# Fitting a helical minibinder to a DNA methylase domain

This site posed the problem of covering greasy side chains while satisfying the charges beside them. On the target, a DNA methylase N-4/N-6 domain-containing protein, methionine, isoleucine and aromatic residues lay close to acidic ones, across helices, strands and loops. All structures and binding effects described here were predicted by a model, and none came from experiment.

Target sequence: MKYNLVYADPPWRQTKGGLRKTRPNQEKELDYPTLSLEMIKEILKDYDSETLFLWTIDKFLFEAQTMAEELGYKLHARIIWDKENGIAPAFTIRYSHEYLLWFYKTPMNKIDKGMMGKFTTVIREKSTKHSKKPIKAYELIESLYPNLNKIELFARNRREGWDAWGNEIK

Starting binder, three helices in 68 residues: SDEEFRAVLKEMVQLAMNGGPEPTPESKEVFRELDRLIKRRAGLGDPKFDEAKLLKKMKEFIALVNSR

Modelled complex:
């Protein structure tokens, strides 16, 4: 089955020194294997598409872009999620954003004409729980591309109008 | 084949994501070896690369996780 749009939030490999990694309260320590770039790339090959929205963080920004370019995509925009998560005195500077990279294969699917000029490259939504991405990201993509066949990869929930592969998908 | 490889890889990842059993030192070690093999496969042009060994190792990981 071929999809026109892929939306992916892969579990990028963890790095040493993350405070949240070692601070379990009542919840279990997250012991799921993170994925290497090569594993993520191979999974994305199975979902070749015309439009890709790919989550990453600053640490992996260039690797994620290079990987998508190796799959034949061109970058259209880097969208910033401003997590509105405040400061953290334990760090020299707190990372308070994540990237949603918008890629395409030529020719780029035209966005809904009524949405031209309606959006900027910053989504502002306070983060709520670990690893949950903002609802505004779904709303943005749905506004831009209401009629494309869409799949979410590494999905943790189902959403009306989207196919899904990942956790809780059977 | 590439199709078989990707199908097994997707199964591995889906098992890891579905809140399966907590990773053990053994399952982490197997996963790390798989990562090394997958990187070698991607390194291109290694005529000595053993595709059957990689597939066997991936299936061993799946069995290990499912045995909890």
């Amino acid at each position: 089955m071929k999809y026109n749009l892929v939306y992916a939030d892969p579990p990028w490999r963890q790095t040493k020194g993350g405070l949240r990694k070692t601070r379990p309260n009542q919840e279990k320590e997250l012991d799921y294997p993170t994925l290497s770039l090569e594993m993520i790339k191979e999974i994305l090959k199975d979902y070749d598409s015309e439009t890709l929205f790919l989550w990453t963080i600053d640490k992996f920004l260039f690797e994620a872009q290079t990987m998508a370019e190796e799959l034949g995509y061109k970058l259209h925009a880097r969208i910033i999620w401003d997590k509105e998560n405040g400061i953290a005195p334990a760090f020299t500077i707190r990372y308070s954003h994540e990237y949603l990279l918008w890629f395409y294969k030529t020719p780029m699917n035209k966005i809904d004409k009524g949405m031209m000029g309606k959006f900027t490259t910053v989504i502002r939504e306070k983060s709520t729980k670990h690893s949950k991405k903002p609802i505004k990201a779904y709303e943005l993509i749905e506004s831009l591309y209401p009629n494309l066949n869409k799949i979410e990869l590494f999905a943790r929930n189902r959403r009306e109008g989207w196919d899904a592969w990942g956790n809780e998908i059977k | 084949s590439d199709e078989e490889f990707r199908a097994v890889l997707k199964e591995m990842v889906q098992l890891a994501m579905n809140g399966g059993p907590e990773p053990t030192p053994e399952s982490k070690e197997v996963f790390r070896e798989l990562d090394r093999l997958i990187k070698r496969r991607a390194g291109l042009g290694d005529p000595k690369f053993d595709e059957a060994k990689l597939l066997k190792k991936m299936k061993e990981f799946i069995a290990l996780v499912n045995s909890r």

Initially, binder helix 1 ran from target Glu42 and Asp46 across Ile43 to Phe154 and Trp165, while helix 2 lay near target Met39. Each step made substitutions in the parent, the best binder up to that point.

## Step 1: p.Ala52Lys, p.Lys57His and p.Glu60Arg

None of these helix 3 residues had a steady target contact. The variant scored below the parent in the model and was dropped. Its new side chains made no steady contact either, so the interface did not explain the decline.

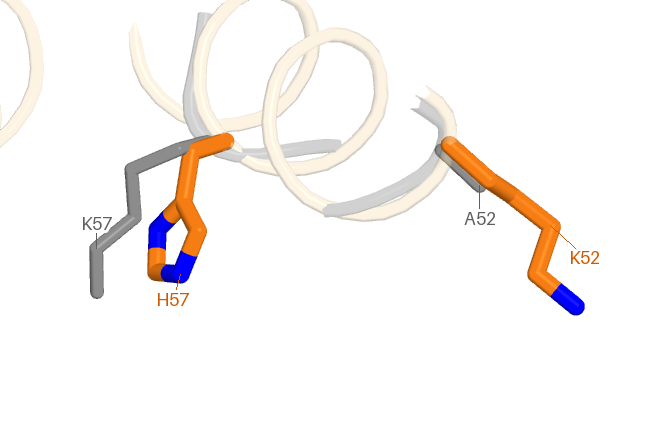
Binder p.Ala52Lys and p.Lys57His, old side chains gray and new orange, with no target residues (blue elsewhere) near enough to draw. In every panel, a dashed line is a polar contact in that particular model; the text counts only contacts that most of the models share.

## Step 2: p.Glu3Ser, p.Lys39Arg and p.Lys57His

Binder Lys39, in helix 2, rested against target Glu38; Glu3 and Lys57 had no steady partner. The set was predicted to be helpful and became the parent.

The binder shifted, bringing His57 against target Tyr32, while Arg39 grazed target Leu30 and Ser3 stayed free. Binder Arg6 gained a salt bridge to target Glu42, and Gln14 a hydrogen bond to target Trp165. Since His57 had found no partner in step 1, the gain probably reflected the new placement as a whole.

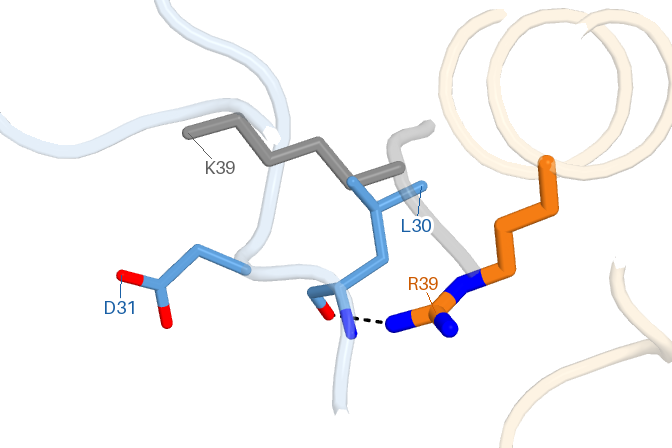
Binder p.Lys39Arg near target Leu30 and Asp31, with the old binder overlaid on the new pose.

## Step 3: p.Arg39Tyr and p.Ser67Asp

Binder Arg39 brushed target Leu30, and Ser67, in the tail, brushed target Pro11 and Ser131. By the model, the variant was far less likely to bind, so the parent stayed.

Neither replacement held a contact, and the binder moved, losing hydrogen bonds to target Trp165 and Arg156. That displacement may have outweighed a new salt bridge from binder Asp35 to target Arg13.

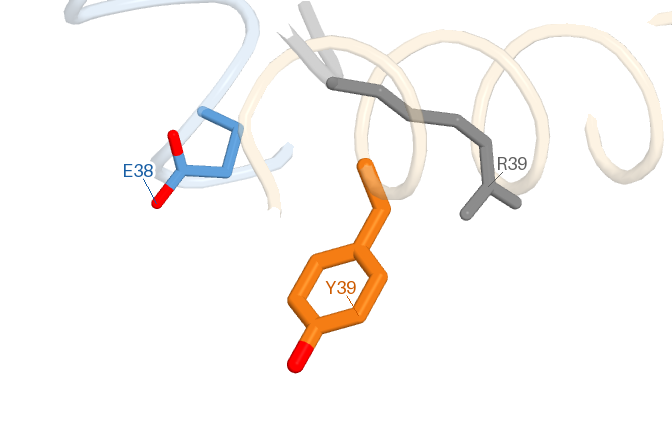
Binder p.Arg39Tyr near target Glu38, with the old binder overlaid on the new pose.

## Step 4: p.Asp35Thr and p.Leu55Arg

Binder Asp35, in helix 2, lay against target Tyr32, whereas Leu55, in helix 3, had no steady contact. The pair was expected to help and was carried forward.

Thr35 met target Asp31 and Pro33, and Arg55 remained free. Binder Arg39 formed a salt bridge with target Asp31, and the Asp50 backbone hydrogen-bonded to target Tyr32. Removing a negative charge near the target's acidic loop plausibly helped, although neither substitution was tested alone.

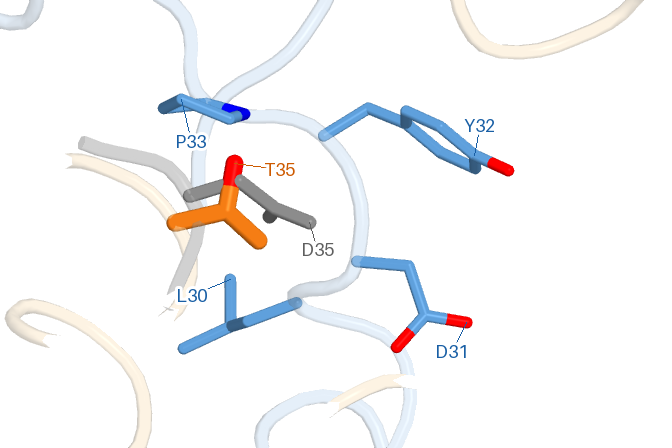
Binder p.Asp35Thr beside target Leu30, Asp31, Tyr32 and Pro33.

## Step 5: p.Leu34Pro, p.Lys53Phe and p.Leu54Gln

Binder Leu34, in helix 2, covered target Pro33, while Lys53 and Leu54, in helix 3, leaned on target Tyr32. The variant scored far below the parent computationally and was discarded.

The model could not place it reliably. Proline may have disrupted helix 2, and glutamine would have offered the tyrosine ring less nonpolar surface.

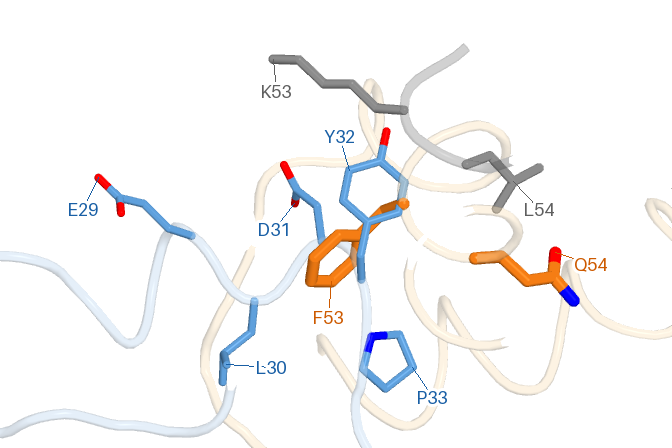
Binder p.Lys53Phe and p.Leu54Gln near target Glu29 to Pro33, overlaid on the parent's pose.

## Step 6: p.Lys10Ser and p.Pro47Ala

Binder Lys10, in helix 1, lay across target Ile43 and Trp165, with a salt bridge to Asp46 and a hydrogen bond to Tyr47. Binder Pro47, in a loop, skimmed target Asp31. Predicted to be very harmful, the pair was rejected.

No dependable pose emerged. Serine lacked both lysine's long hydrocarbon stem and its charge, making it the likelier cause.

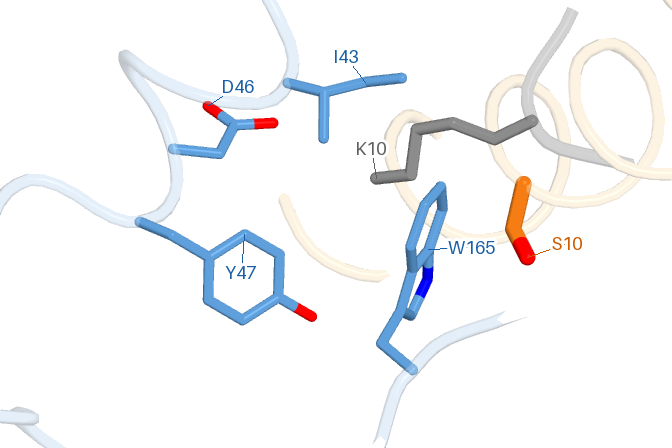
Binder p.Lys10Ser with target Ile43, Asp46, Tyr47 and Trp165.

## Step 7: p.Leu34Val and p.Phe49Tyr

Binder Leu34 sat on target Pro33, and the loop residue Phe49 lightly touched target Asp31 and Tyr32. These substitutions were expected to hurt and were not kept.

Val34 lost the proline contact, and Tyr49 only grazed target Tyr32. Valine was probably too short, and its branching tends to suit helices poorly.

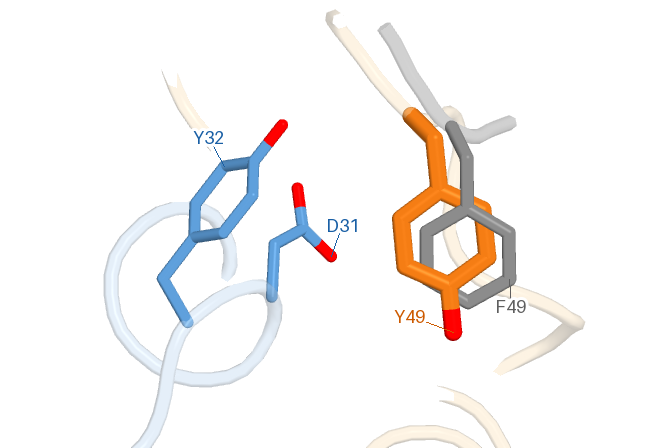
Binder p.Phe49Tyr beside target Asp31 and Tyr32.

## Step 8: p.Phe5Lys and p.Phe49Tyr

Binder Phe5, in helix 1, rested on target Glu42, and Phe49 skirted target Asp31 and Tyr32. The model rated this variant much less likely to bind, leaving the parent in place.

Its position on the target was uncertain. Tyr49 had accompanied a milder loss in step 7, which pointed toward Lys5: a complementary charge apparently could not replace the ring's packing.

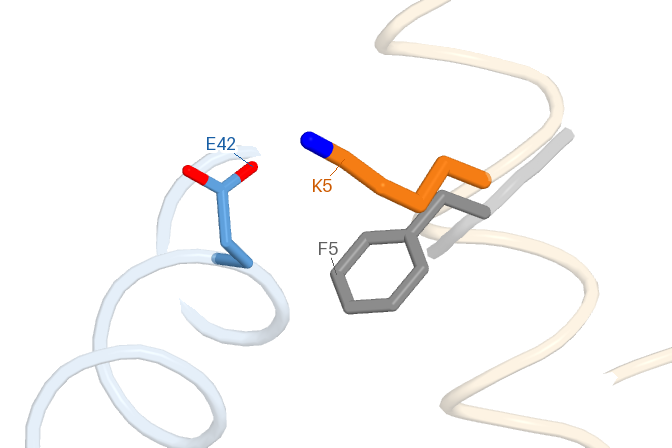
Binder p.Phe5Lys next to target Glu42.

## Step 9: p.Leu9Met, p.Lys53Arg and p.Leu54Val

Binder Leu9, in helix 1, contacted target Met39 and Ile43; Lys53 and Leu54 met target Tyr32. The computed complex scored well below the parent, by a large margin, and was set aside.

Met9 kept leucine's partners and added target Glu42. However, Arg53 and Val54 both left target Tyr32, and its hydrogen bond to binder Asp50 vanished. Uncovering that ring seemed the likeliest cost.

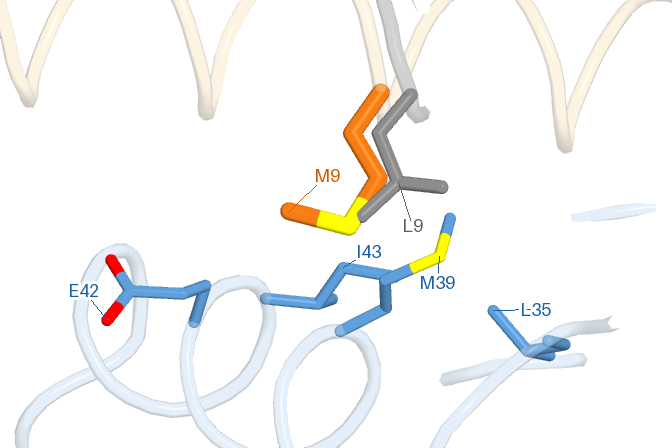
Binder p.Leu9Met with target Leu35, Met39, Glu42 and Ile43.

## Step 10: p.Asn18Glu and p.Phe31Ser

Binder Asn18, in helix 1, hydrogen-bonded to the backbone of target Gly166 and Glu168. Binder Phe31, in helix 2, covered target Tyr32 and Pro33. The pair was expected to hurt badly and was dropped.

In a different pose, Glu18 merely brushed target Asn167, while Ser31 hydrogen-bonded to the backbone of target Pro33 and Thr34. Those bonds apparently could not offset losing an aromatic ring and an amide donor.

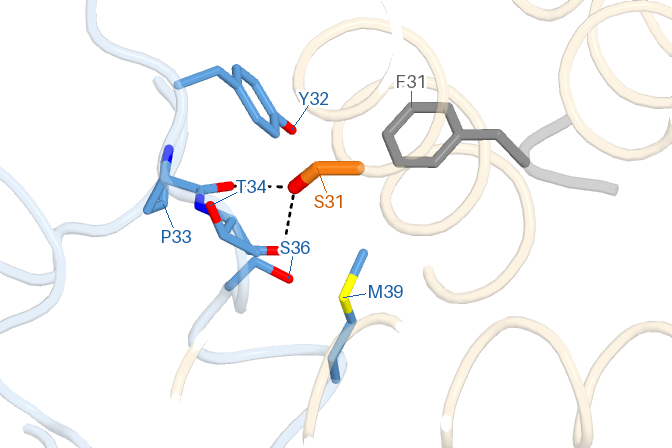
Binder p.Phe31Ser near target Tyr32, Pro33 and Thr34, with the old binder overlaid on the new pose.

## Step 11: p.Leu34Trp and p.Phe61Gly

Binder Leu34 contacted target Pro33, and Phe61, in helix 3, lay on target Thr34 and Leu35. The predicted effect was severely harmful, and the parent remained.

The model settled on no reliable arrangement. Glycine removed a packing surface and may have loosened the helix, while tryptophan may have crowded its neighbours.

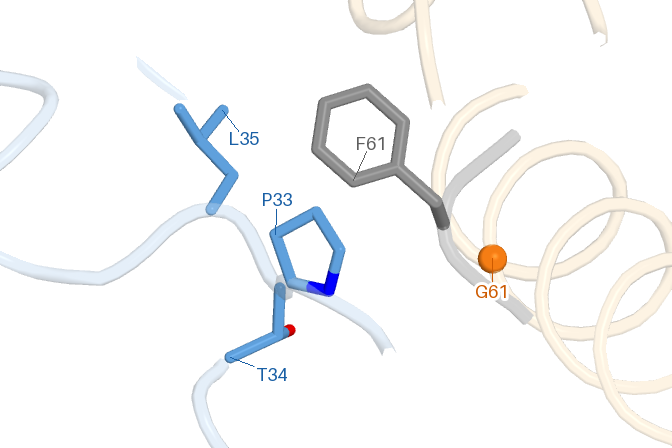
Binder p.Phe61Gly near target Pro33, Thr34 and Leu35, overlaid on the parent's pose.

## Step 12: p.Leu34Trp and p.Lys53Leu

Binder Leu34 and Lys53 touched target Pro33 and Tyr32, respectively. Binding was far less likely by the model, so neither substitution was retained.

The binder shifted, leaving Trp34 without a partner and Leu53 against target Lys28. Hydrogen bonds to target Trp165 and Gly166 were lost. Leucine seemed to fit position 34 better than larger or smaller residues, though it was never varied alone.

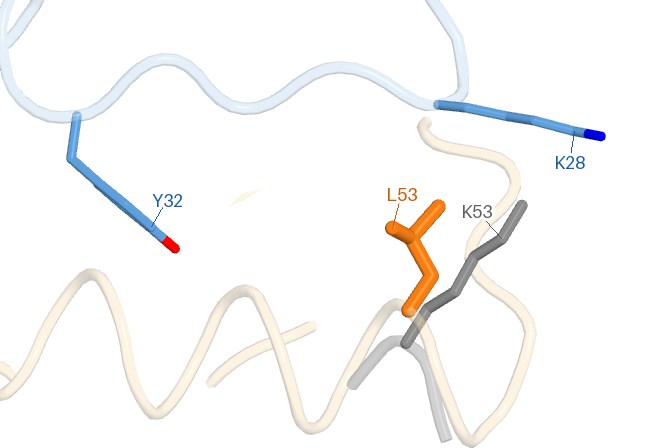
Binder p.Lys53Leu with target Lys28 and Tyr32.

## Step 13: p.Gln14Glu and p.Phe61Ile

Binder Gln14, in helix 1, hydrogen-bonded to target Trp165 and the Gly166 backbone; Phe61 covered target Thr34 and Leu35. This variant scored far below the parent in the model and was rejected.

No trustworthy pose was found. Glutamate could not donate a hydrogen bond as glutamine had, and isoleucine lacked the ring's breadth; either might have mattered.

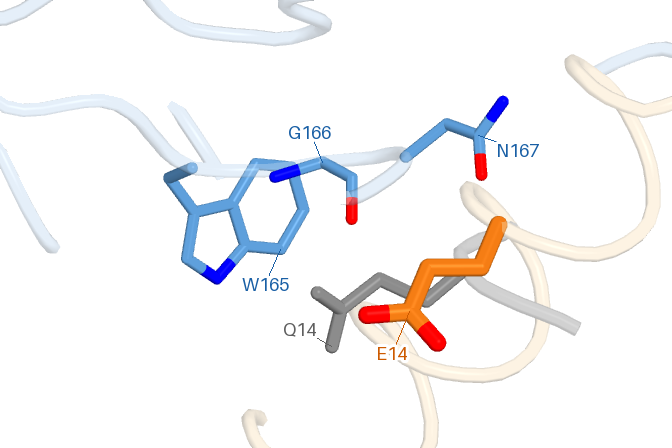
Binder p.Gln14Glu beside target Trp165, Gly166 and Asn167.

## Step 14: p.Arg39Pro and p.Leu44Phe

Binder Arg39 touched target Leu30 and paired with Asp31, while the loop residue Leu44 met target Glu27. Expected to hurt greatly, the substitutions went no further.

The binder's placement was unresolved. Proline removed the charge needed for the salt bridge and probably strained helix 2.

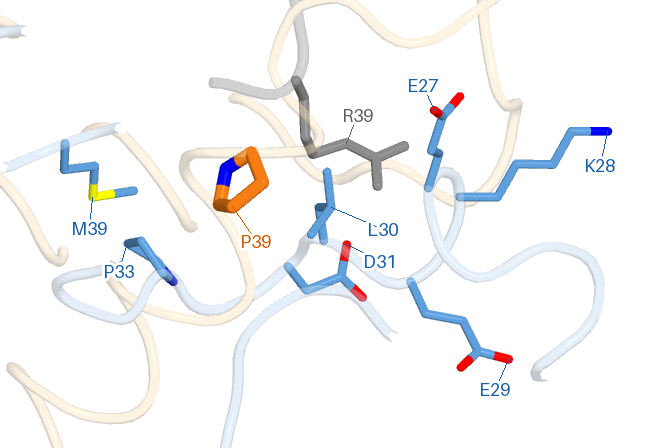
Binder p.Arg39Pro near target Glu27 to Asp31, Pro33 and Met39, overlaid on the parent's pose.

## Step 15: p.Asn18Arg, p.Thr35Ile and p.Val65His

Binder Asn18 bonded to the target backbone at Gly166 and Glu168, and Thr35 touched target Asp31 and Pro33. Val65, in helix 3, grazed target Pro11, Leu35 and Arg156. The trio was predicted to be harmful and was not adopted.

Arg18 gained a salt bridge to target Glu168, His65 settled against target Pro11 and Leu35, and Ile35 kept only target Pro33. Binder Asp50 and Leu54 both released target Tyr32, which may have outweighed the additions.

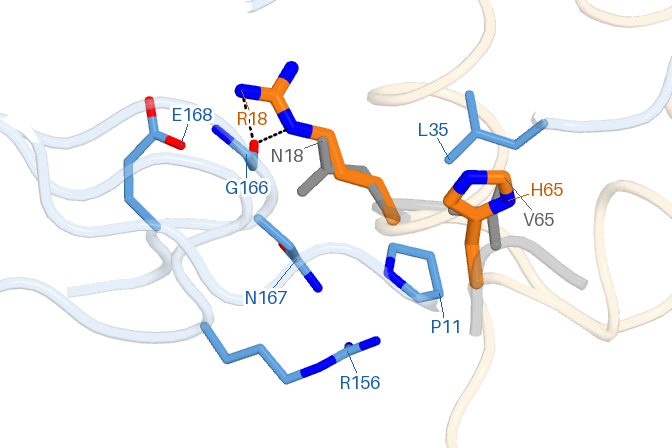
Binder p.Asn18Arg and p.Val65His with target Pro11, Leu35, Arg156 and Gly166 to Glu168.

## Step 16: p.Asn18Leu and p.Leu44Tyr

Binder Asn18 engaged the target's Gly166 to Glu168 loop, and Leu44 touched target Glu27. The model judged the variant far less likely to bind, and the parent stood.

The complex could not be modelled with confidence. Leucine's side chain could form no hydrogen bonds, though added bulk at position 44, also present in step 14, might have contributed.

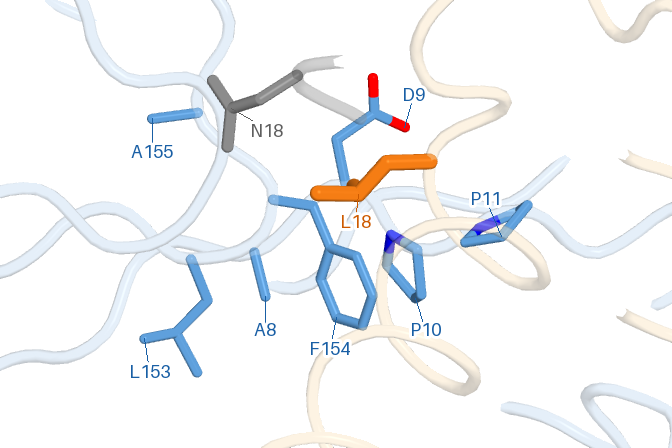
Binder p.Asn18Leu overlaid on the parent's pose, with target Ala8 to Pro11 and Leu153 to Ala155.

## Step 17: p.Ile38Met and p.Leu64Asp

Binder Ile38, in helix 2, contacted target Leu30, Pro33 and Met39; Leu64, in helix 3, contacted target Arg13 and Leu35. The variant scored above the parent in the model and replaced it.

Met38 reached target Tyr32 while keeping Pro33 and Met39, and Asp64 only skimmed target Pro11 and Leu35. Binder Thr35 also met target Tyr32, although Asp50 lost its hydrogen bond there. Flexible methionine may have fitted this nonpolar patch better, but its effect was not isolated.

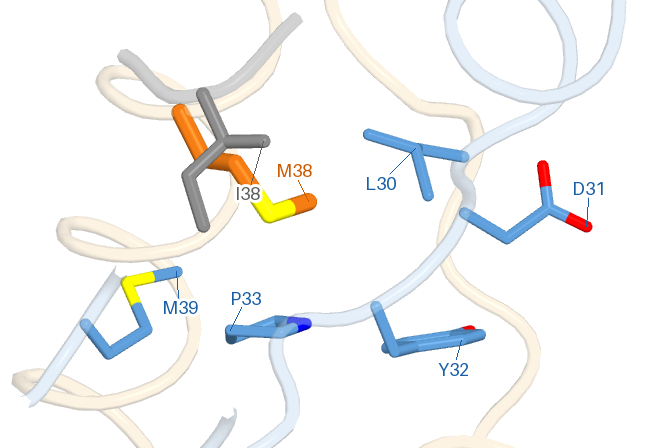
Binder p.Ile38Met among target Leu30 to Pro33 and Met39.

## What this target wanted

The best design came from step 17 and carried p.Glu3Ser, p.Asp35Thr, p.Ile38Met, p.Lys39Arg, p.Leu55Arg, p.Lys57His and p.Leu64Asp. It scored far above the start in the model, with a confidently predicted interface.

Final binder: SDSEFRAVLKEMVQLAMNGGPEPTPESKEVFRELTRLMRRRAGLGDPKFDEAKLRKHMKEFIADVNSR

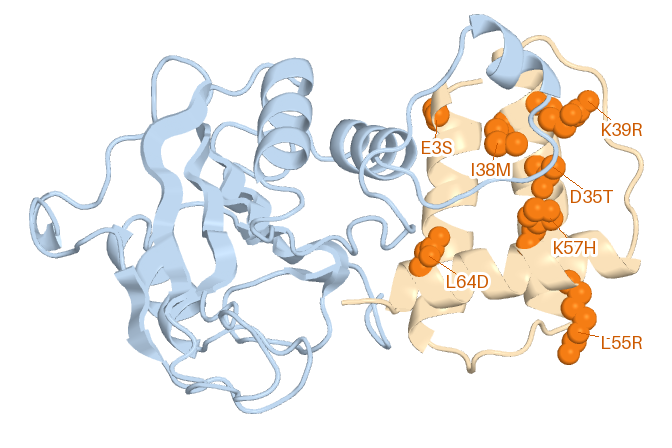
The final complex, target pale blue and binder pale orange, with side chains changed from the start as orange spheres.

Substitutions always came in groups, so preferences at single positions remained inferences. On binder helix 1, the predictions favored nonpolar Phe5, Leu9, Val13 and Met17 over target Met39, Ile43, Phe154 and Trp165. They favored basic Arg6 and Lys10 opposite target Glu42 and Asp46, and the amides Gln14 and Asn18 along target Trp165 to Glu168.

On the other helices, the predictions favored enclosing target Tyr32 and Pro33 with binder Phe31, Leu34, neutral Thr35, Met38, Lys53, Leu54 and His57. They also favored Arg39 near target Leu30 and an aromatic Phe61 over target Thr34 and Leu35. They disfavored prolines in helix 2, shortened packing residues, acids in place of the amides, and new contacts gained at the expense of packing on target Tyr32.